The binder covers a target surface built around a short helix, with neighbouring loops and the edge of a strand completing the patch. The target is a septal ring lytic transglycosylase RlpA family lipoprotein from Nitriliruptoria, and the binder is an antibody Fv. All structures and binding outcomes here are computed predictions, with no experiments behind them.

Target sequence: MPRPGRQDNTGRGGSARVRGRRTACGTVFDPAELTLASRELKCGTRVRITGPTAASVDATVTDWAPAEWTGRRFDLSQATFESIHHLGAGVIDVTVTVRD

Starting design: VH: EVQLQESGPSLVKPSQTLSLTCSVTGDSVTSGKWSWIRKFPGNKLEYMGYINSGGSTFYHPSLKSRISITRDTSKNQYYLQLNSVTTEDTATYYCASLIKGVWGAGTTVTVSS VL: DIVLTQSPATLSVTPGDSVSLSCRASQSIGDYLHWYQQKSHESPRLLIKYASYSASGIPSRFSGSGSGTDFTLSINSVETEDFGMYFCQQRYGGIATFGGGTKLEIK

Computed backbone of the complex, before any changes:
């Protein structure tokens, strides 16, 4: 079932200098892997993410976040975000569909 | 693992159309962005454009009147066409997934009479 | 287009030296800068992604730093296999651009 929401790329911030940050799912964060964070979806869930221009990408849930104060429902890795929109947009509307 | 391989002619005459094929294995051309880049004599790299997962294209403005990028999803291939070539289009042409940092081996195309 | 200016154009060094290569962007691009190595007759090899993340299989002597407009690739204790061209690349606004390159050569 599609799950609409707003997304931010996850590459912003000086904390990016903390290499090898472990995610809530026990993986090591890599901005070049096709991943996302969700408060709702379980670790390891495979999803298809469709952006505002109908471009899509398949990714894996690897983290819990973003925090509710951000107003975003999902955080996308930089590679996931860039697959469906240019990074300079910062935040985009997406539809997330659970796969297999 | 994702692999890309360019194929096409090594010699093209001025005013003709340069046509290249990129064959992709280990990933689908309907996922992500798939780019063409060329390297001129003298080691200058020029980004040419991409085709995205939905089939939409982007072309560098300097090439927009002459370039076309298309794909065949059943063959898992994407293509470059560059019209009205001149000797200044002599370069090594690469297909690439820049997001994944994966490039083909490159194919050198000479434009000459 | 976002212009990437690399300096110096050529570095002549002896194996074992440590070096830094510079890339300056014409506008802020956050962390969205990548570094490639290209040896003669080879395709580009991704070294560093997103300013500071090592690509898979890249020796630890390569590291990247910087954000905004100023970026550095550092090679600690250059080995003979490291000689060749180094390019920075960005894709912040959707159009990829490359720096003019730095040639790392043996002194």
């Amino acid at each position: 079932m599609p799950r609409p929401g707003r997304q931010d790329n996850t590459g912003r911030g000086g904390s990016a200098r903390v290499r090898g940050r472990r995610t809530a799912c026990g993986t090591v964060f890599d901005p070049a892997e096709l991943t996302l964070a969700s408060r709702e979806l379980k670790c390891g869930t495979r999803v298809r993410i469709t952006g505002p221009t109908a471009a899509s990408v398949d990714a894996t849930v690897t983290d819990w976040a973003p925090a509710e104060w951000t107003g975003r429902r999902f955080d996308l890795s930089q590679a996931t975000f860039e697959s469906i929109h240019h990074l300079g947009a910062g935040v985009i509307d997406v539809t997330v569909t659970v796969r297999d | 693992e994702v692999q890309l391989q360019e194929s096409g002619p090594s010699l093209v005459k001025p005013s003709q159309t340069l046509s290249l094929t990129c064959s992709v294995t280990g990933d689908s051309v309907t996922s992500g962005k798939w780019s063409w880049i060329r390297k001129f004599p003298g080691n200058k790299l020029e980004y040419m454009g991409y085709i995205n997962s939905g089939g939409s294209t982007f072309y560098h403005p300097s090439l927009k009147s002459r370039i076309s990028i298309t794909r065949d999803t059943s063959k898992n291939q994407y293509y470059l066409q560059l019209n009205s070539v001149t000797t200044e289009d002599t370069a090594t042409y690469y297909c690439a997934s820049l997001i994944k940092g994966v490039w083909g081996a490159g194919t050198t195309v000479t434009v000459s009479s | 287009d976002i212009v990437l200016t690399q300096s110096p154009a050529t570095l002549s060094v002896t194996p074992g030296d440590s070096v830094s290569l510079s890339c300056r962007a014409s506008q802020s691009i956050g962390d969205y800068l990548h570094w490639y190595q290209q040896k003669s007759h080879e395709s580009p090899r991704l070294l560093i992604k997103y300013a500071s993340y090592s690509a898979s299989g890249i020796p630890s002597r390569f590291s990247g730093s910087g954000s905004g407009t100023d970026f550095t690739l550092s090679i600690n204790s250059v080995e003979t296999e490291d000689f060749g061209m180094y390019f920075c690349q960005q894709r912040y606004g959707g159009i990829a651009t490359f720096g003019g390159g730095t040639k790392l050569e043996i002194k």

Binder residues are marked HC (heavy chain) or LC (light chain) and numbered sequentially along each chain; unmarked residues belong to the target. Each mutant is made from, and compared with, the best design so far.

## Mutant 1

Q: LC Arg91 forms a salt bridge with target Glu82, while HC Val29 and HC Phe58 make no lasting contact. What would you expect from HC V29I/F58L with LC R91Y?

A: Expect much weaker binding, so the starting design stays. No reliable complex emerges. Losing the salt bridge is a plausible cause, but this mutant cannot separate the three substitutions.

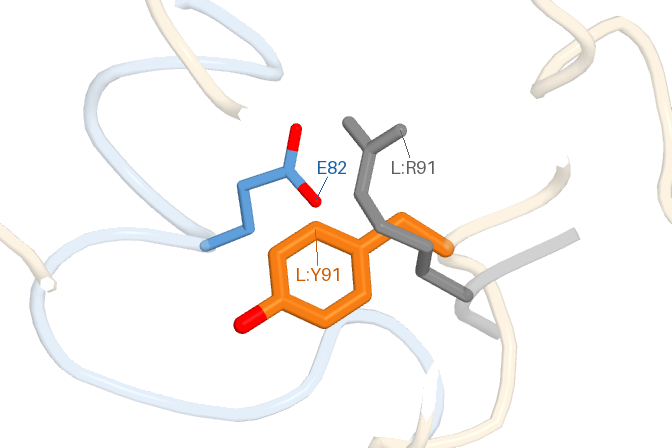
LC R91Y beside Glu82, with the old side chain gray, the new one orange and the target blue. Throughout, dashed lines are the polar contacts of just the one model drawn; the discussion ignores those that don't recur across predictions.

## Mutant 2

Q: HC Ser31 has no stable contact, LC Tyr32 rests against Gln78 and Leu87, and LC Lys49 pairs with Asp30 and touches Ala32. True or false: HC S31W with LC Y32F/K49R would cost some binding.

A: False; predicted binding is about the same, and the substitutions are not kept. HC Trp31 reaches Arg48, LC Phe32 retains the tyrosine's packing, and LC Tyr50 gains hydrogen bonds to Glu82 and the Ala79 backbone. However, LC Arg49 touches only Ala32, and LC Tyr92 loses its backbone bond to Leu87. Gains and losses may cancel.

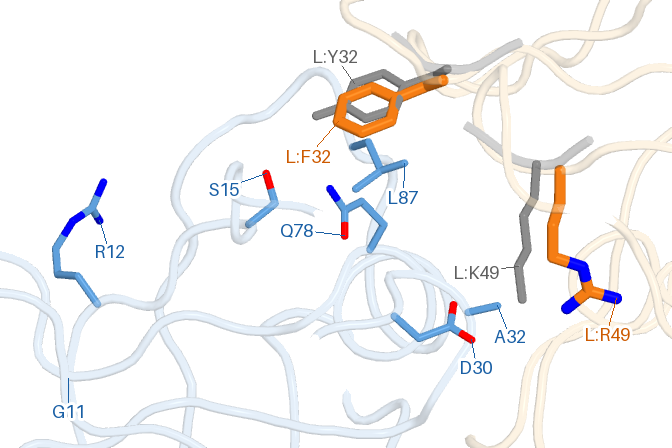
LC Y32F/K49R with target residues including Asp30, Ala32, Gln78 and Leu87.

## Mutant 3

Q: LC Arg91, in CDR-L3, lies against Glu82 and pairs with its charge. Would LC R91K hurt how the binder sticks?

A: Yes, it is predicted to hurt badly, and the binder cannot be placed with confidence. Lysine is also positive, so arginine's reach and flat, hydrogen-bonding guanidinium group probably matter too.

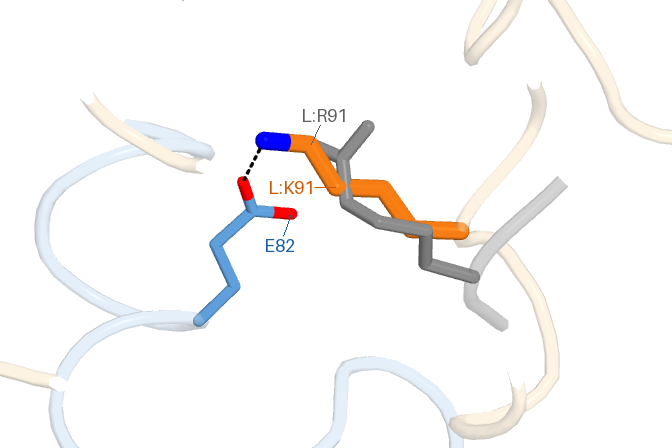
LC R91K next to Glu82.

## Mutant 4

Q: LC Tyr92, in CDR-L3, sits against Gly88 and forms backbone hydrogen bonds with Leu87 and Gly88. Would you expect LC Y92N to loosen the hold?

A: Yes, the modelled hold loosens. LC Asn92 has no lasting contact, and new hydrogen bonds elsewhere, to Ser56, Asp58 and Glu82, do not compensate. The ring may help position the loop so that the backbones can pair.

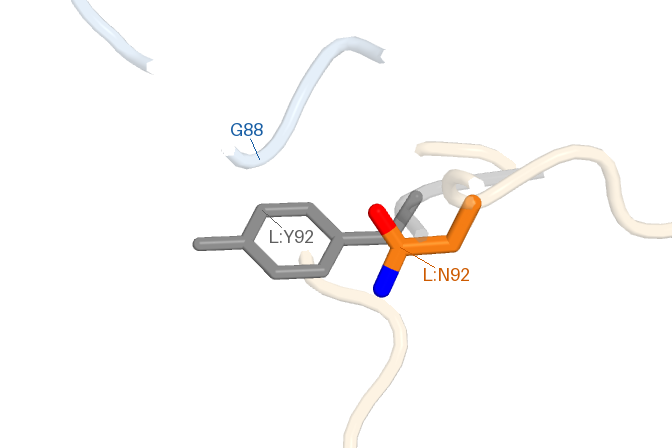
LC Y92N next to Gly88.

## Mutant 5

Q: LC Gly93, in CDR-L3, only grazes His86. What is LC G93L likely to do to binding?

A: Likely diminish it sharply, with no dependable bound structure. Leucine may be too bulky here, or the loop may need a backbone shape that glycine adopts more easily.

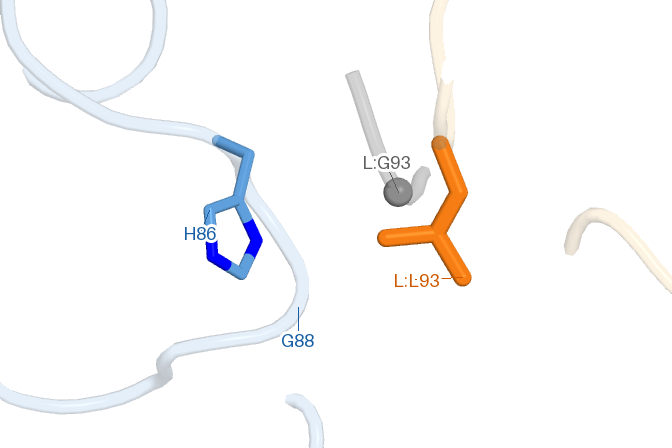
LC G93L near His86 and Gly88.

## Mutant 6

Q: HC Ile99, in CDR-H3, presses against Ala79, Glu82 and Ser83. HC Phe58 has no stable partner, and LC Gly93 brushes His86. What would you expect from HC F58V/I99P with LC G93S?

A: Expect weaker binding, with the binder's placement uncertain. Proline could distort CDR-H3 and serine could disturb CDR-L3, but neither effect is isolated.

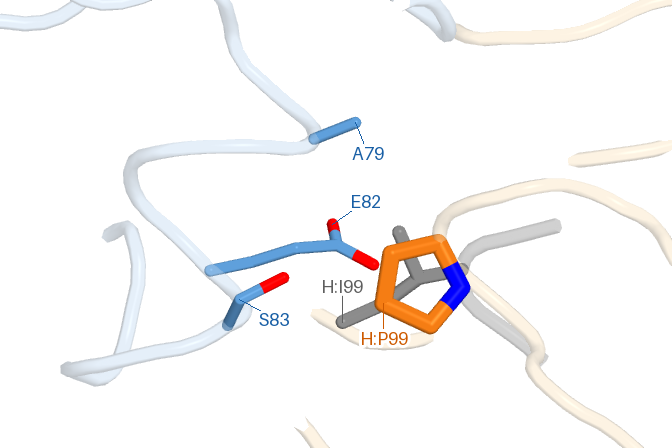
HC I99P with Ala79, Glu82 and Ser83.

## Mutant 7

Q: HC Ile99 meets the target helix at Ala79, Glu82 and Ser83. True or false: HC I99Y would cost some binding.

A: True, much of the predicted binding is lost, and no convincing complex forms. A large aromatic ring probably fits poorly where a compact aliphatic side chain meets the helix.

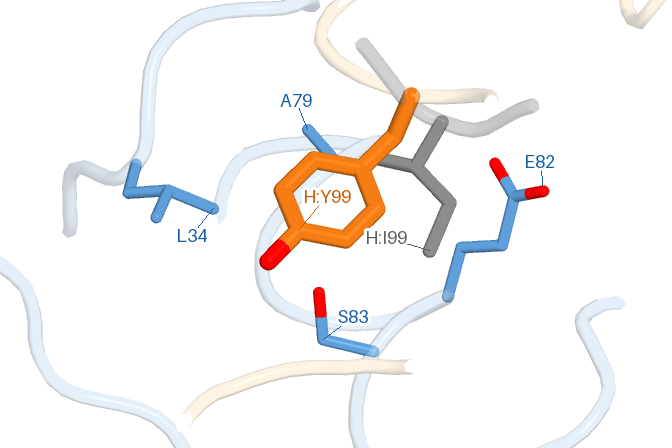
HC I99Y with Leu34, Ala79, Glu82 and Ser83.

## Mutant 8

Q: LC Arg91 offers a positive charge to Glu82. Would LC R91E hurt binding?

A: Yes, it is predicted to hurt severely, leaving no trustworthy binding arrangement. Reversing the charge presumably turns attraction to Glu82 into repulsion.

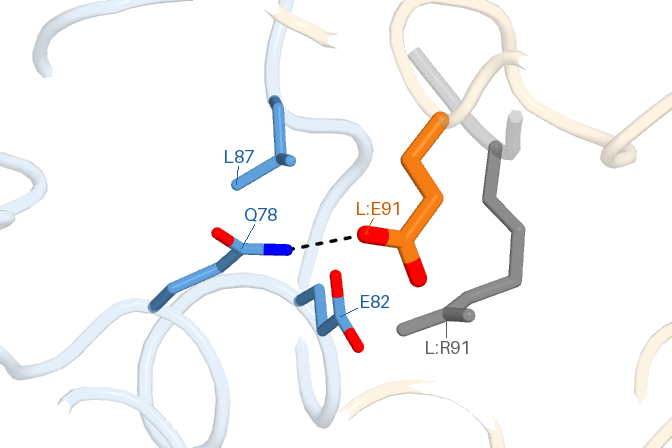
LC R91E with Gln78, Glu82 and Leu87.

## Mutant 9

Q: LC Lys49, a framework residue, forms a salt bridge with Asp30 and touches Ala32. Would you expect LC K49R alone to loosen the hold?

A: No, it is predicted to tighten it, and this becomes the best design so far. LC Arg49 keeps the same partners, so its contacts do not explain the gain. Arginine may meet Asp30 with better geometry, although that bridge is absent alongside the other substitutions of mutant 2.

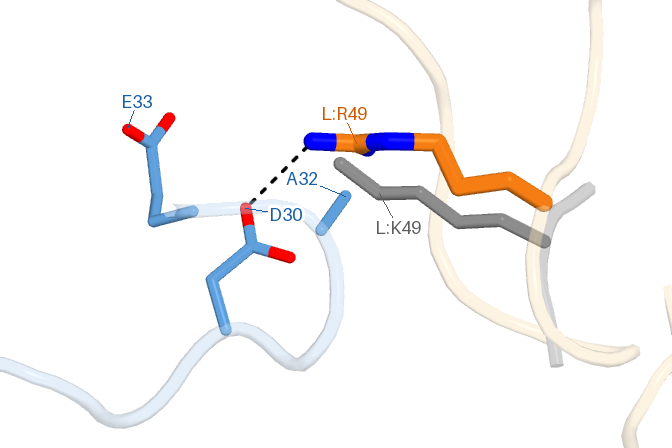
LC K49R with Asp30, Ala32 and Glu33.

## Mutant 10

Q: HC Ser53 hydrogen-bonds to the Ser56 backbone. LC Tyr53, in CDR-L2, now lies against Arg19 and Pro31 and bonds to the Gly20 backbone, while LC Tyr92 pairs with the backbone of Leu87 and Gly88. What is HC S53V with LC Y53M/Y92V likely to do?

A: Likely diminish binding greatly. No reliable structure results. The substitutions remove hydroxyls or rings at separate parts of the interface, and any of them could contribute.

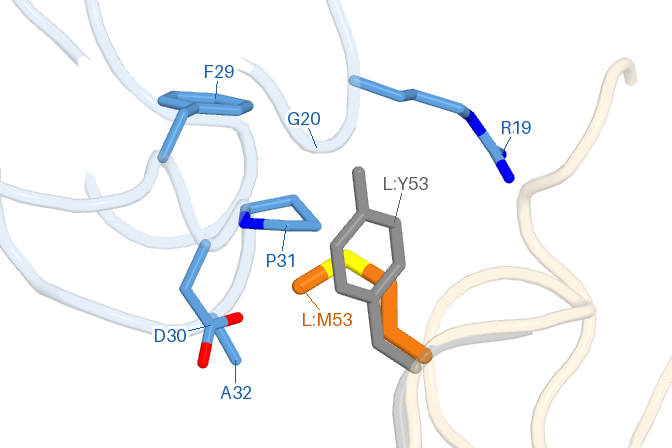
LC Y53M, overlaid on the earlier design's pose, near Arg19, Gly20 and Pro31.

## Mutant 11

Q: LC Tyr53 contacts Arg19, Gly20 and Pro31, LC Arg91 pairs with Glu82, and LC Gly93 skims His86. What would you expect from LC Y53H/R91Y/G93V?

A: Expect far weaker binding, with no clear docking position. The CDR-L3 changes are reasonable suspects, given mutants 3 and 5, while the histidine's effect is unknown.

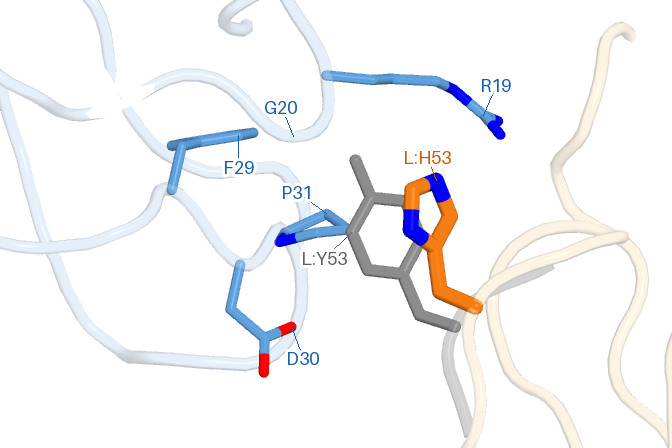
LC Y53H, overlaid on the earlier design's pose, near Arg19, Gly20 and Pro31.

## Mutant 12

Q: LC Arg91 still holds its salt bridge to Glu82. True or false: LC R91Y alone would cost some binding.

A: True, and the predicted loss is large, with no credible complex. Neutral tyrosine cannot form the salt bridge, so this substitution could by itself account for mutants 1 and 11.

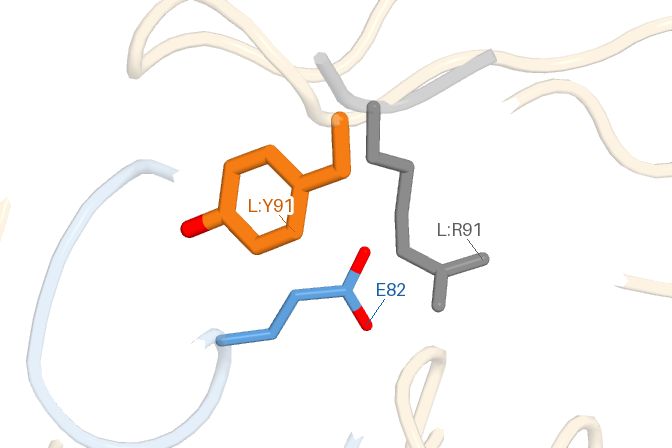
LC R91Y next to Glu82.

## Mutant 13

Q: HC Lys100, in CDR-H3, just reaches Leu34, LC Arg91 pairs with Glu82, and LC Gly93 grazes His86. Would HC K100I with LC R91H/G93T hurt binding?

A: Yes, it is predicted to hurt a great deal. HC Ile100 settles against Leu34, but LC His91 offers Glu82 only a hydrogen bond, and LC Thr93 has no stable contact.

The Asp30 salt bridge, the Leu87 backbone bond and the packing of HC Ile99 against Ser83 disappear. The heavy chain gains contact with Arg48 and Val57 but brings HC Asp27 near the like-charged Asp58. The whole interface seems to shift, and no single substitution can be blamed.

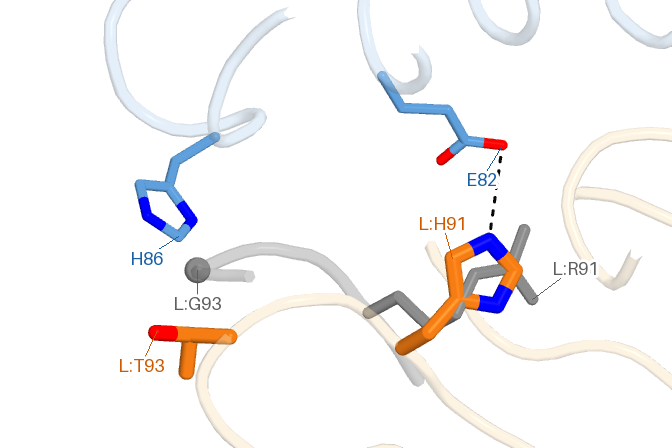
LC R91H/G93T with Glu82 and His86.

## Mutant 14

Q: HC Ile99 touches Ala79, Glu82 and Ser83, LC Arg49 pairs with Asp30 and touches Ala32, and LC Gly94 in CDR-L3 brushes His86. Would you expect HC I99L with LC R49Y/G94D to loosen the hold?

A: No, the computed hold tightens, and all three substitutions enter the best design so far. LC Tyr49 hydrogen-bonds to Asp30 and lies across Asp30, Pro31 and Ala32, while LC Tyr50 lets go of Ala32. LC Asp94 rests against His86, and HC Leu99 keeps Glu82 and Ser83. Broader packing may outweigh the lost salt bridge, though the credit cannot be divided here.

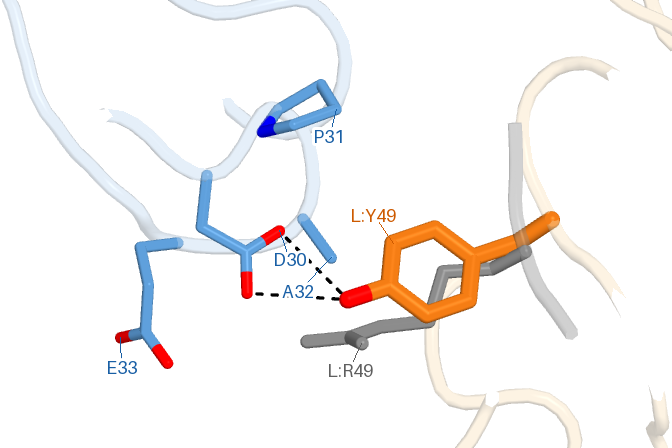
LC R49Y with Asp30, Pro31, Ala32 and Glu33.

## Mutant 15

Q: In this design, LC Tyr53 rests on Pro31. What is LC Y53D likely to do to binding?

A: Likely diminish it greatly. LC Asp53 gains a salt bridge with Arg19 but leaves Pro31, and LC Tyr49 stops packing against Asp30. Aromatic rings sit well on proline, and the new charge pair apparently cannot replace that fit.

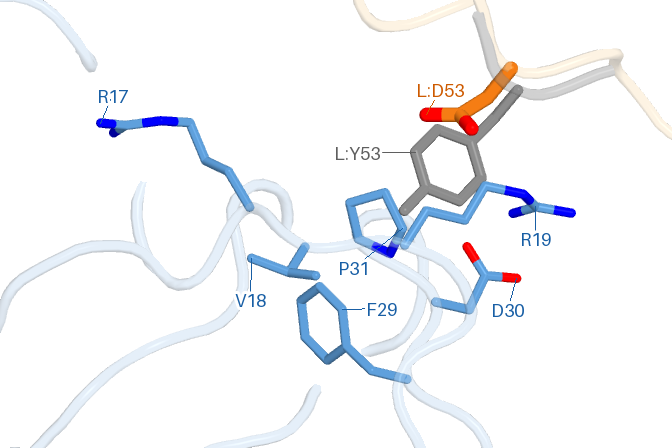
LC Y53D with target residues including Arg19, Asp30 and Pro31.

## Mutant 16

Q: LC Tyr49 bonds to Asp30 and covers Asp30, Pro31 and Ala32. What would you expect from LC Y49K, which restores the starting residue?

A: Expect weaker binding. LC Lys49 touches only Ala32 and does not recover its original salt bridge. Added contacts from LC Tyr32 and LC Tyr50 fail to make up the difference. This isolated change favors tyrosine over lysine in this design, probably because the ring covers more of the loop.

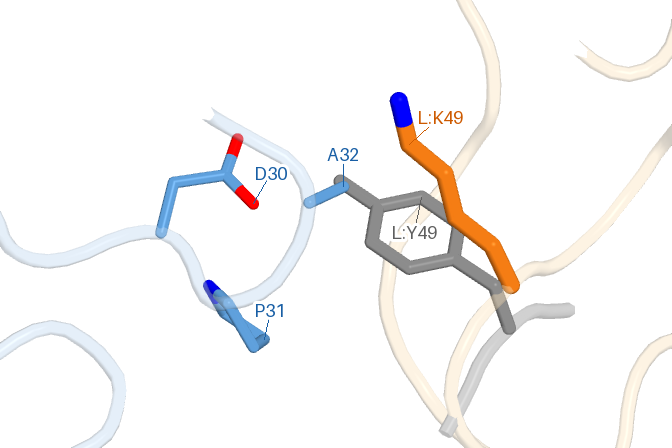
LC Y49K with Asp30, Pro31 and Ala32.

## Mutant 17

Q: HC Gly54, in CDR-H2, lightly touches Ala54 and Ala55 on the target strand. True or false: HC G54A would cost some binding.

A: False; it gains predicted binding and is kept. HC Ala54 touches the same residues just as lightly, so the contacts do not explain the gain. Alanine may steady the loop by limiting its flexibility.

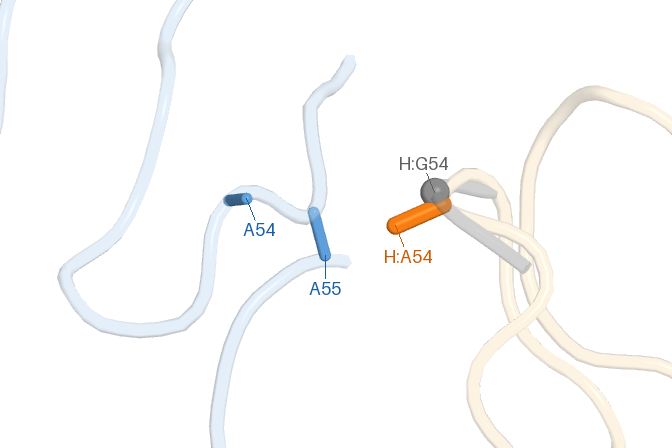
HC G54A beside target Ala54 and Ala55.

## What the target wants

Mutant 17 is the best design overall, with far better predicted binding than the start. It differs from the starting design by HC G54A/I99L and LC K49Y/G94D.

Final design: VH: EVQLQESGPSLVKPSQTLSLTCSVTGDSVTSGKWSWIRKFPGNKLEYMGYINSAGSTFYHPSLKSRISITRDTSKNQYYLQLNSVTTEDTATYYCASLLKGVWGAGTTVTVSS VL: DIVLTQSPATLSVTPGDSVSLSCRASQSIGDYLHWYQQKSHESPRLLIYYASYSASGIPSRFSGSGSGTDFTLSINSVETEDFGMYFCQQRYGDIATFGGGTKLEIK

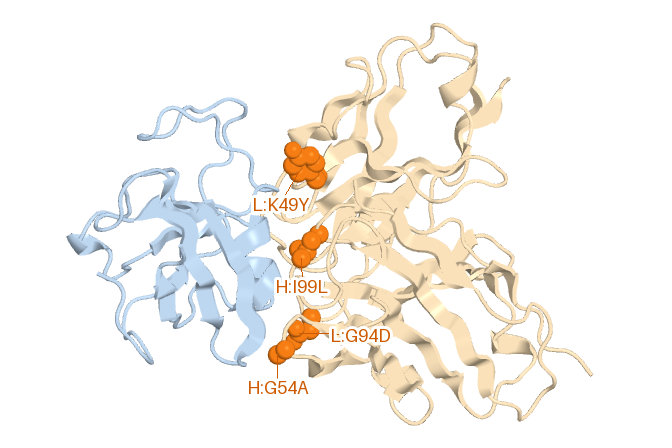
The final complex, with the target pale blue, the binder pale orange and side chains that differ from the start shown as orange spheres.

The predictions favor an interface centred on Glu82 in the target helix. Arginine at LC 91 is the clearest requirement, since lysine, glutamate and tyrosine each fare far worse. HC Lys33 bonds to the Glu82 backbone, and LC Tyr50 also hydrogen-bonds to that residue. At HC 99, leucine or isoleucine suits the helix, whereas tyrosine is best avoided.

On the loop from Asp30 to Ala32, the models favor aromatic coverage, with tyrosines at LC 49, 50 and 53 gathered around Pro31. Trading that packing for charge, with lysine at LC 49 or aspartate at LC 53, weakens predicted binding.

Near His86 to Gly88, the predictions favor tyrosine at LC 92, with its backbone pairing, and glycine at LC 93, where leucine is strongly disfavored. Aspartate fits at LC 94, although it is never tested alone. Along the target strand, they favor keeping the hydrogen bond from HC Ser53 to the Ser56 backbone, with alanine in place of glycine at HC 54.